# Fitting a nanobody to a RelE/ParE family toxin

A surface that mixes aromatic rings with arginines poses an awkward chemical problem. Burying a ring is usually favorable, burying a charge is costly, and here the two lie side by side. The target is a type II toxin-antitoxin system RelE/ParE family toxin from an Acidobacteriota bacterium, and the binder is a 119-residue nanobody.

Target sequence: MARVIKRVAAKRDLTDHFVFLGENASVDVARRFLHACNVSFQALAQMPELGAQRSFRNHRFSSVRAWPVKGFERYLIFYSPLTDGVEILRVIHGARDIERLFHFH

Starting nanobody: QVQLAETGGGLVQPGGARTLSCAASESVSNFLEMGWYRQAPGKPRELVAEITKRGRTYYGDSLKGRFTISRDNAANTVNLQMNNLAPEDTALYYCNAGLPRDGGLNNYWGQGTQVTVSS

The predicted pose of the binder on its target:
């Protein structure tokens, strides 16, 4: 069975998005977001090449792929294929999380 | 059913300023987020600015300090003030909005307004 490994940063991203959606939309929307993420993670684990390969200025991220969360397409899953699944690196809101991504150093 | 209409585009000289407005067919206070994206010919669409329901603002990295997004509840618009414009800012500017509806987050785009900065 294909594995889904989530980095600490990805788990933190999911929690932050859940809180944001719950406070600004509803708990129901936040729960559906987490469900949509989990469905997407399983799909990627079974077919790791689904996501578009991303070119970053830092070449150490050249193996990273991105995939939108179904129904929540402003949110992108950044992941790396594994031999038997995927590693989820981040779940990023394209507009709001650009500052967070740049300021984590 | 939500419609977004951009106004304020046109020709501007380098160093000039321009304000874009996005009117919505629904109260702008109902959206989780509204913002501006732009696309120059042959380039991917990129974030310019976003404002959330609670008033937090976010900007594309190269645009901080020159562009300001704001929401005008009385006029029912989201506005983008652009200062010190350069030819590189020439693009089709789109309004975008996210609305929590039907258990998801519905995404709406306007038709775009052209801003052209002539050298």
């Amino acid at each position: 069975m294909a594995r889904v490994i989530k980095r600490v940063a990805a788990k933190r991203d999911l929690t932050d998005h859940f809180v944001f959606l719950g406070e600004n939309a509803s708990v129901d929307v936040a729960r559906r977001f987490l469900h949509a993420c989990n469905v997407s993670f399983q799909a990627l684990a079974q077919m790791p090449e689904l996501g578009a390969q991303r070119s970053f200025r830092n070449h150490r991220f050249s193996s990273v792929r991105a995939w939108p969360v179904k129904g929540f397409e402003r949110y992108l899953i950044f992941y790396s294929p594994l031999t038997d699944g995927v590693e989820i690196l981040r779940v990023i809101h394209g507009a709001r999380d650009i500052e967070r991504l740049f300021h984590f150093h | 059913q939500v419609q977004l209409a951009e106004t304020g585009g046109g020709l501007v000289q380098p160093g000039g300023a321009r304000t874009l407005s996005c009117a919505a067919s629904e109260s702008v206070s109902n959206f989780l987020e509204m913002g501006w994206y732009r696309q120059a010919p042959g380039k991917p669409r990129e974030l310019v600015a976003e404002i959330t329901k609670r008033g937090r603002t976010y900007y594309g990295d190269s645009l901080k300090g020159r562009f300001t997004i704001s929401r005008d509840n009385a006029a029912n618009t989201v506005n983008l003030q652009m200062n010190n414009l350069a030819p590189e800012d020439t693009a089709l500017y789109y309004c975008n909005a996210g609305l929590p509806r039907d258990g998801g987050l519905n995404n709406y785009w306007g038709q775009g307004t052209q801003v052209t900065v002539s050298s």

Every structure and outcome here comes from computation, with no affinity measured. Residues are numbered sequentially along each chain, not by an antibody scheme. Each mutant is built on and compared with the working design, the best so far. At first that is the starting nanobody, which has no reliably modelled position on the toxin.

## The CDR3 and CDR2 loops

Does the nanobody bind the toxin better with G103Y+G104S+N107L? No, it is predicted to bind worse. These mutations replace flexible glycines and add hydrophobic bulk to CDR3, but neither version docks convincingly, so there are no contacts to explain the decline.

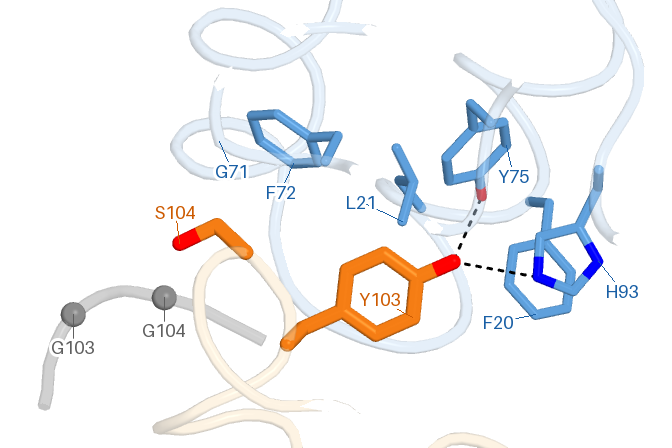
G103Y and G104S near target F20, G71 and F72, with the old binder laid onto the new pose; old side chains are gray, new ones orange and target residues blue. Only one of the repeated predictions is pictured each time, with dashes for its possible hydrogen bonds; the discussion ignores those that don't recur across predictions.

Does T52A strengthen or weaken the complex? Neither, in the prediction. Trimming this CDR2 threonine removes a hydroxyl and a branch, and the binder's placement remains uncertain. The starting sequence stays.

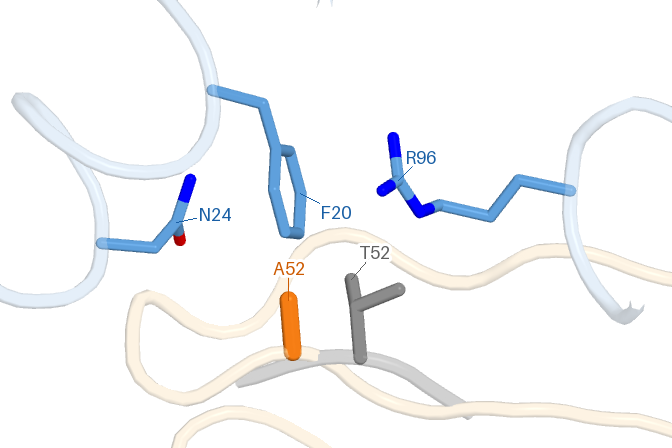
T52A with target F20, N24 and R96.

Should we expect T52A+R54M+Y58W to leave binding intact, or change it? Predicted binding changes greatly, for the better, and this becomes the working design. A well-defined complex appears. Binder A52 rests on target F20, W58 lies against target F20 and R96, and M54 packs on target N24 while hydrogen-bonding to it through the backbone.

Tryptophan's broad ring suits both an aromatic neighbor and the flat end of an arginine. T52A did nothing alone, so at least one of the other mutations seems necessary, though this mutant cannot divide the credit.

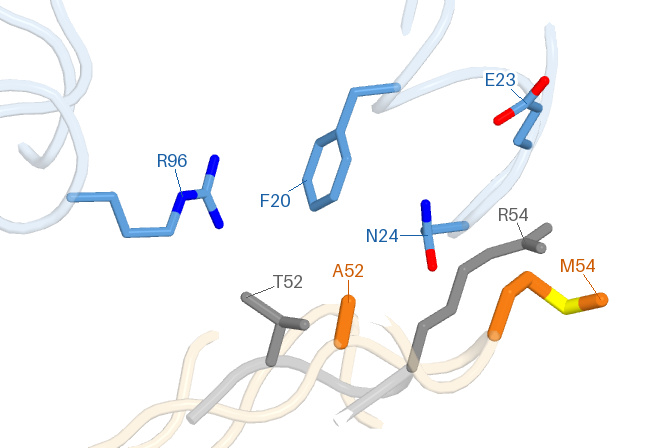
R54M and T52A with target F20, E23, N24 and R96.

What impact does A52H have on binding strength? Predicted strength falls sharply. Alanine's methyl group sat against target F20, and with histidine there the model no longer settles on a pose. A polar ring is probably more than this space can hold.

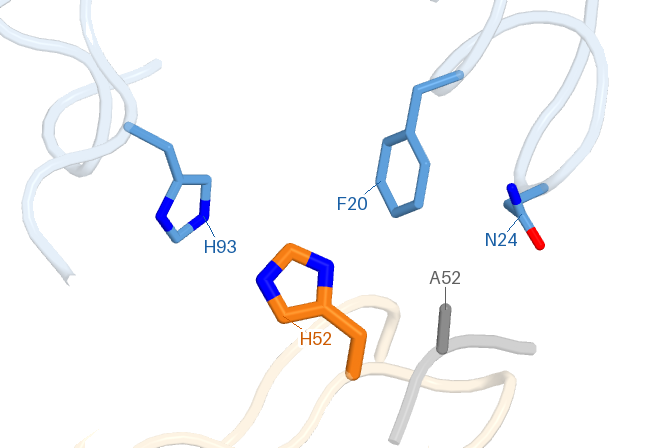
A52H with target F20, N24 and H93.

Is binding any better with W58Y? No, the prediction is far worse. Tyrosine still packs on target F20 and R96, and binder L47 even gains a contact with target A95, so the contacts alone don't explain the drop. Tryptophan's larger face may cover these residues more fully. Since this is the only mutation, it does show that the working design depends on W58.

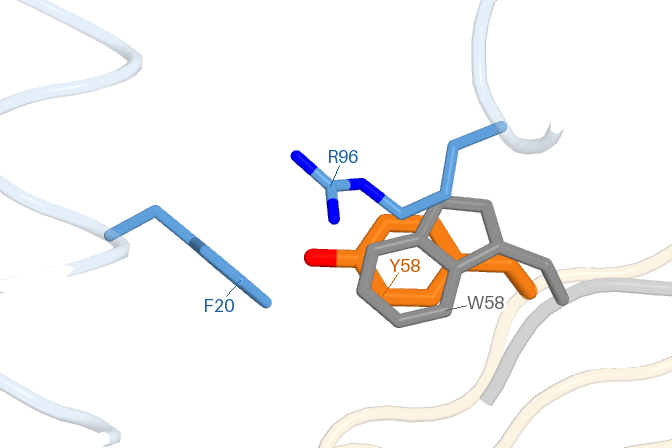
W58Y with target F20 and R96.

## CDR3, CDR1 and their neighbors

Does N96D+G103F+L105F make the complex stronger or weaker? Much weaker, as modelled, with no dependable pose. In the working design, binder N96 hydrogen-bonds to target R74, and G103 grazes target R32 and F72. Binder L105 packs on target F72 and R74 and shares a backbone hydrogen bond with target G71. The new rings could crowd this edge, but the added charge could also be responsible.

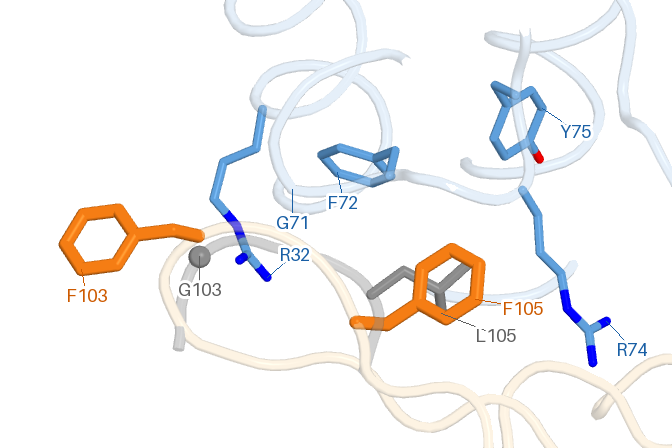
L105F and G103F with target R32, G71, F72, R74 and Y75.

Should E33F+A52G+W58Y preserve binding or alter it? It alters predicted binding, much for the worse, and the docking becomes unreliable. Binder E33 formed salt bridges with target R74 and R96 and a hydrogen bond with target H93, none of which phenylalanine can make. Glycine also removes the methyl that touched target F20. W58Y is already costly alone, so the loss cannot be pinned on E33F.

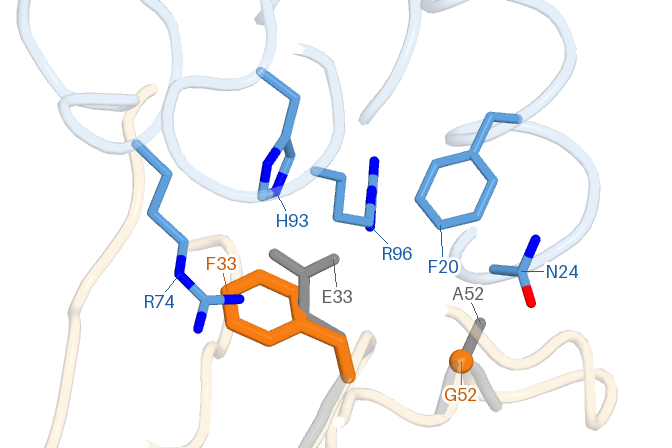
E33F and A52G with target F20, N24, R74, H93 and R96, the mutant laid onto the earlier design's pose.

How does L32F affect binding strength? The computed strength drops steeply. This CDR1 leucine packed on target F20, L21 and N24, and with phenylalanine no trustworthy pose remains. Both side chains are hydrophobic, so the likely trouble is fitting a larger, rigid ring against the target's helix.

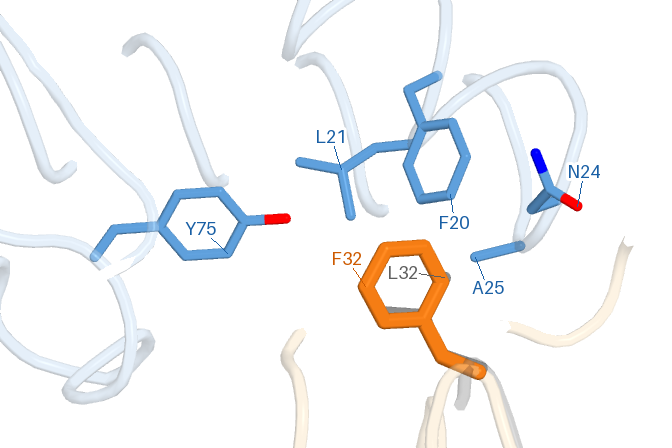
L32F with target F20, L21, N24, A25 and Y75.

Does K53L+A97Y+N107D give a better binder? No, a far worse one in the prediction, and one that cannot be placed with confidence. Binder K53 packed on target N24 and made a backbone hydrogen bond to it, while A97 and N107 only brushed target R74. Tyrosine may be too bulky beside that arginine, but the mutations' effects cannot be separated.

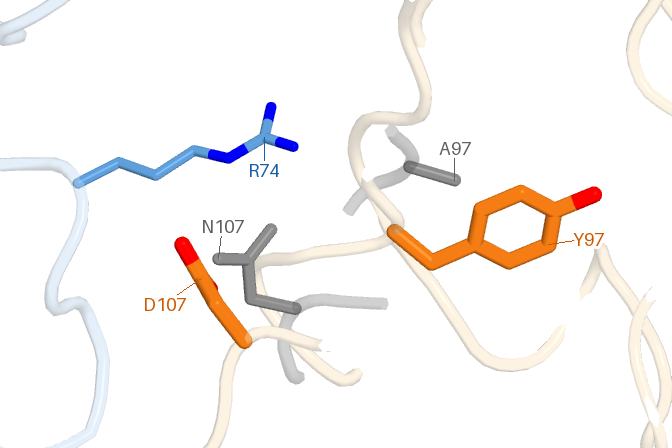
N107D and A97Y with target R74.

## Along the target's helix

Does A52S+G104V+N107D tighten or loosen the complex? It is predicted to loosen it greatly. Yet the contacts look attractive. Binder S52 keeps target F20 and adds a hydrogen bond to target N24. Binder V104 packs on target G71, where glycine had only skimmed G71 and F72, and D107 turns a faint contact with target R74 into a salt bridge. Binder L47 also reaches target A95.

These gains don't account for the result. One possibility is that the new polar groups pay more to shed water than they recover in bonds.

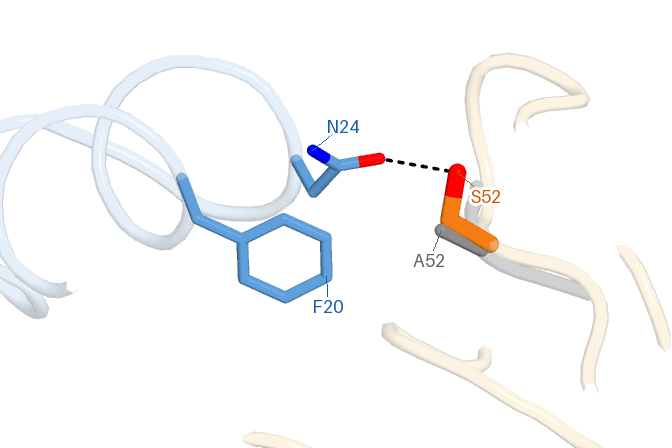
A52S with target F20 and N24.

Can we expect binding to stay the same with A52V? No, it changes heavily for the worse in the model. Where alanine packed on target F20, valine leaves no reliable complex. Valine is nonpolar, so together with the histidine result this suggests a tight limit on size at position 52.

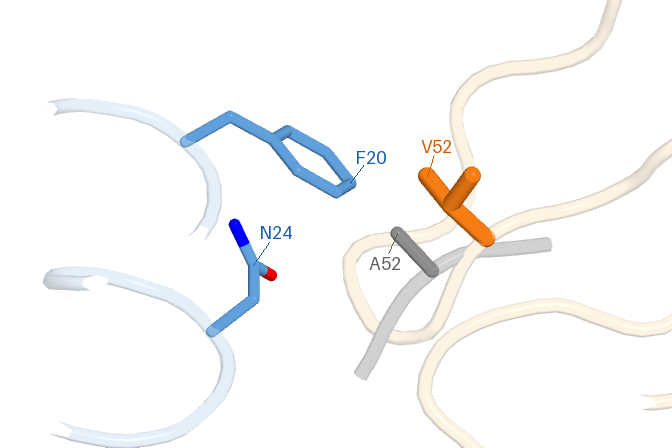
A52V with target F20 and N24.

What does L32V do to binding strength? Predicted strength increases, and this mutant becomes the working design. Binder V32 keeps leucine's contacts with target F20 and N24 and trades L21 for A25. The shorter side chain may let CDR1 sit more comfortably against the helix. That fits the trend here, with valine ahead of leucine and phenylalanine far behind.

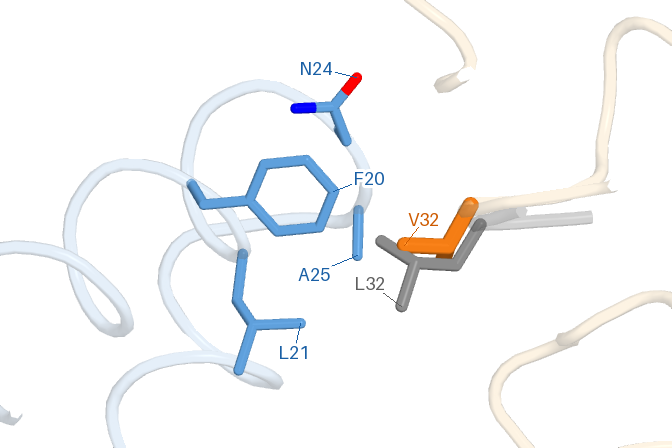
L32V with target F20, L21, N24 and A25.

## From position 50 through CDR2

Does the nanobody bind better with E50P? No, far worse by prediction, and its pose becomes uncertain. Binder E50 made salt bridges with target R74 and R96, the same arginines that E33 engages. Proline removes the charge and may also distort the binder's strand, and either could explain the loss.

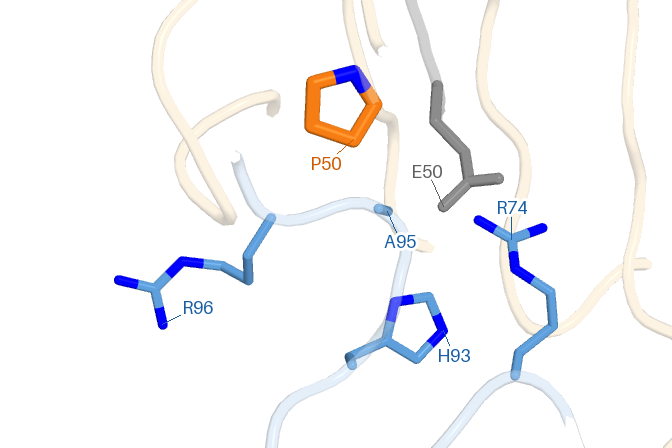
E50P with target R74, H93, A95 and R96.

Does E50D+P100F+G104L strengthen or weaken the complex? The modelled complex is much weaker and has no settled arrangement. Aspartate keeps the charge but is a carbon shorter, so it may not reach target R74 and R96. However, bulkier residues also replace binder P100, which packed on target V29, and G104, which lightly touched target G71 and F72. The shorter acid is only one suspect.

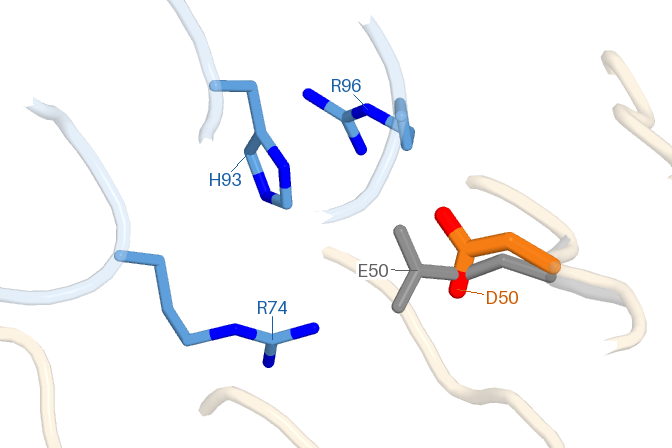
E50D with target R74, H93 and R96, the mutant laid onto the earlier design's pose.

Should we expect M54R+W58Y+N107D to leave binding as it is? No, predicted binding gets worse. Binder R54 keeps methionine's packing and backbone hydrogen bond with target N24 and adds packing on target E23. Binder Y58 holds target R96 but loses F20. Binder D107 goes from packing on target R74 to a salt bridge, while the framework residue Y37 loses its hydrogen bond to that arginine. Binder E33 gains packing on target R74 and H93.

Losing F20 is a plausible cause, given the earlier W58Y result. The drop is milder here, but the working design has also changed since then.

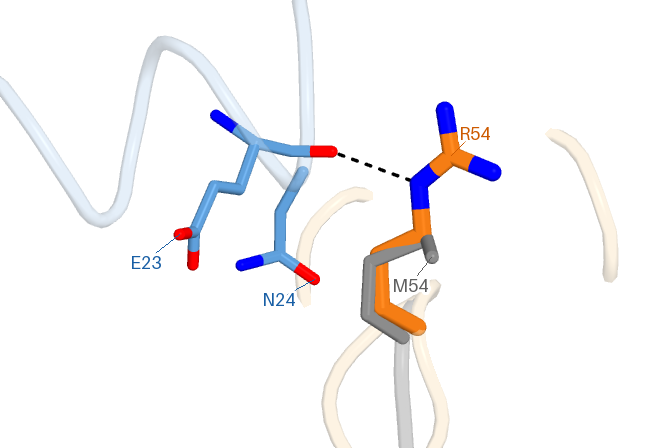
M54R with target E23 and N24.

What is the effect of A52D on binding strength? A large predicted decrease. Aspartate still touches target F20 and also packs on N24, but binder M54 loses its hold on target N24, and W58 loses F20. New contacts, from binder R56 to target E23 by a salt bridge and from binder L47 to target A95, do not compensate. A larger, charged group beside the phenyl ring appears to displace its CDR2 neighbors.

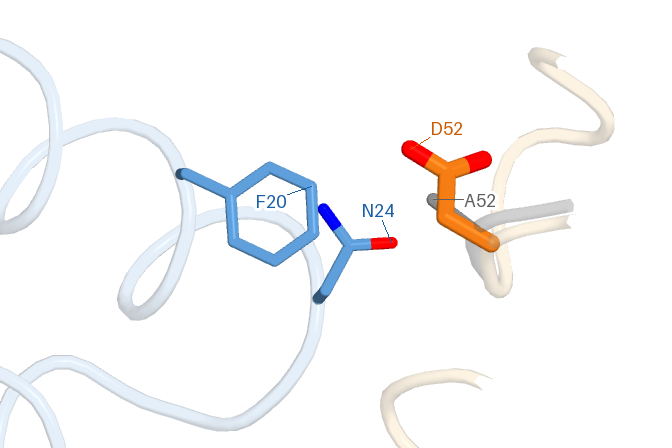
A52D with target F20 and N24.

## Around the target's G71 to R74 loop

Does L105A improve binding? No, it is expected to bind worse. Leucine packed on target F72 and shared a backbone hydrogen bond with G71, whereas alanine makes only glancing contact with G71 and E73. Binder P100 also loses target V29, though L47 gains A95. Alanine has the same backbone atoms, so the longer side chain probably helps hold CDR3 where that bond can form.

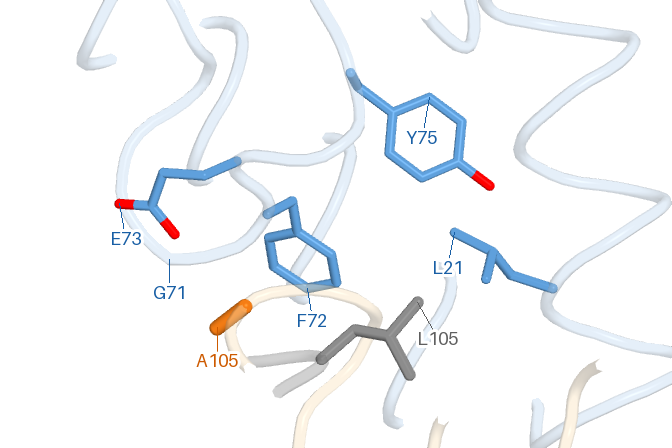
L105A with target L21, G71, F72, E73 and Y75.

Does E33Y+N96D+G104E strengthen the complex or weaken it? It weakens the predicted complex greatly, and the nanobody docks differently. Binder E33 had engaged target R74, R96 and H93, and binder N96 had bonded to R74. Now Y33 packs on target F18, R31 and L34 and hydrogen-bonds to R31, with which D96 forms a salt bridge. Binder position 104 moves from the fringe of target G71 and F72 to that of K6. Losing the acid at 33 may release the original pose, though no mutant tests that alone.

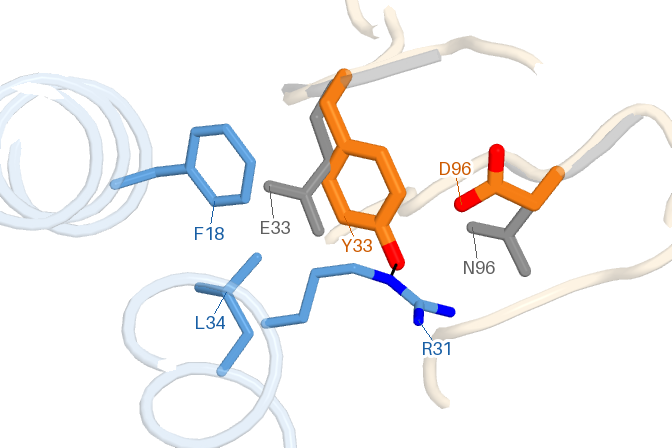
E33Y and N96D with target F18, R31 and L34, the old binder laid onto the new pose.

Should N96L+P100R+L105E leave binding intact, or change it? It changes predicted binding for the worse. Binder L96 cannot make asparagine's hydrogen bond to target R74. Binder R100 keeps target V29 and adds A25, but brings positive charge near R74. Binder E105 retains the G71 bond and F72 packing, packs on R74 and bonds to the backbone of E73 and R74, yet lies near target E73's negative charge.

Binder D61 also approaches target E99, and binder E33 loses its bond to target H93. Repulsion and lost hydrogen bonds plausibly outweigh the gains.

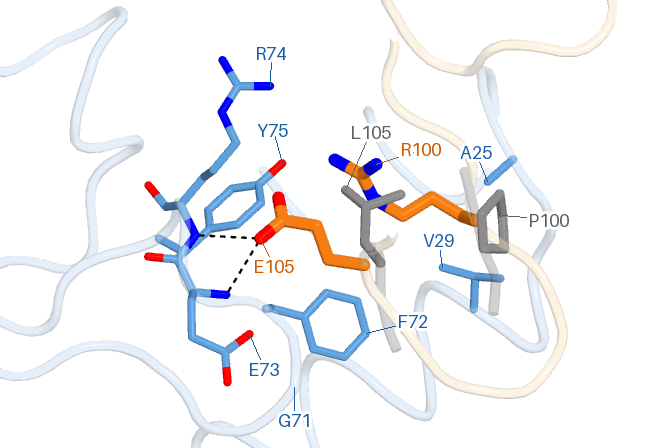
L105E and P100R with target A25, V29, G71, F72, E73, R74 and Y75.

## What the toxin wants from a binder

The best design overall carries L32V+T52A+R54M+Y58W. It has a confidently modelled interface and is predicted to bind far better than the starting nanobody.

Final sequence: QVQLAETGGGLVQPGGARTLSCAASESVSNFVEMGWYRQAPGKPRELVAEIAKMGRTWYGDSLKGRFTISRDNAANTVNLQMNNLAPEDTALYYCNAGLPRDGGLNNYWGQGTQVTVSS

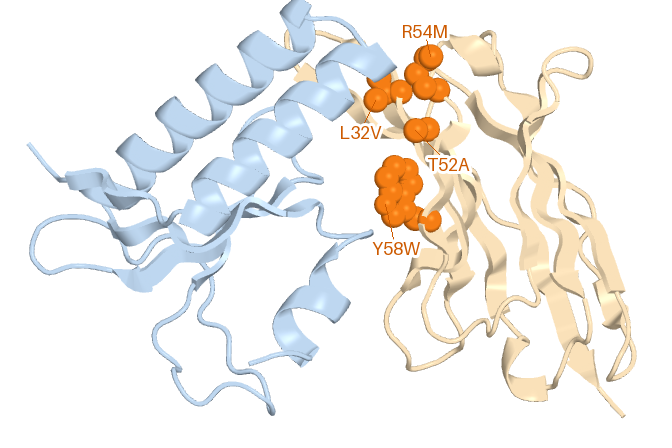
The final complex, with the target pale blue, the binder pale orange and side chains that differ from the start as orange spheres.

Around target F20, the predictions favor carefully sized nonpolar side chains on the binder: valine at 32, alanine at 52 and tryptophan at 58. Binder K53 and M54 meet target N24 through packing and backbone hydrogen bonds, though neither side chain is tested alone.

Opposite target R74 and R96, they favor keeping glutamates at binder positions 33 and 50, with Y37 and N96 as neutral hydrogen-bond partners for R74. Most of that evidence comes from combined mutations. In CDR3, they favor leucine at 105 against target F72, with P100 retained beside target V29.

They argue against extra bulk or charge at binder position 52, phenylalanine at 32, smaller side chains at 58 or 105, and like charges near target E73 or R74. On this surface, an added salt bridge or hydrogen bond is no guarantee of better predicted binding.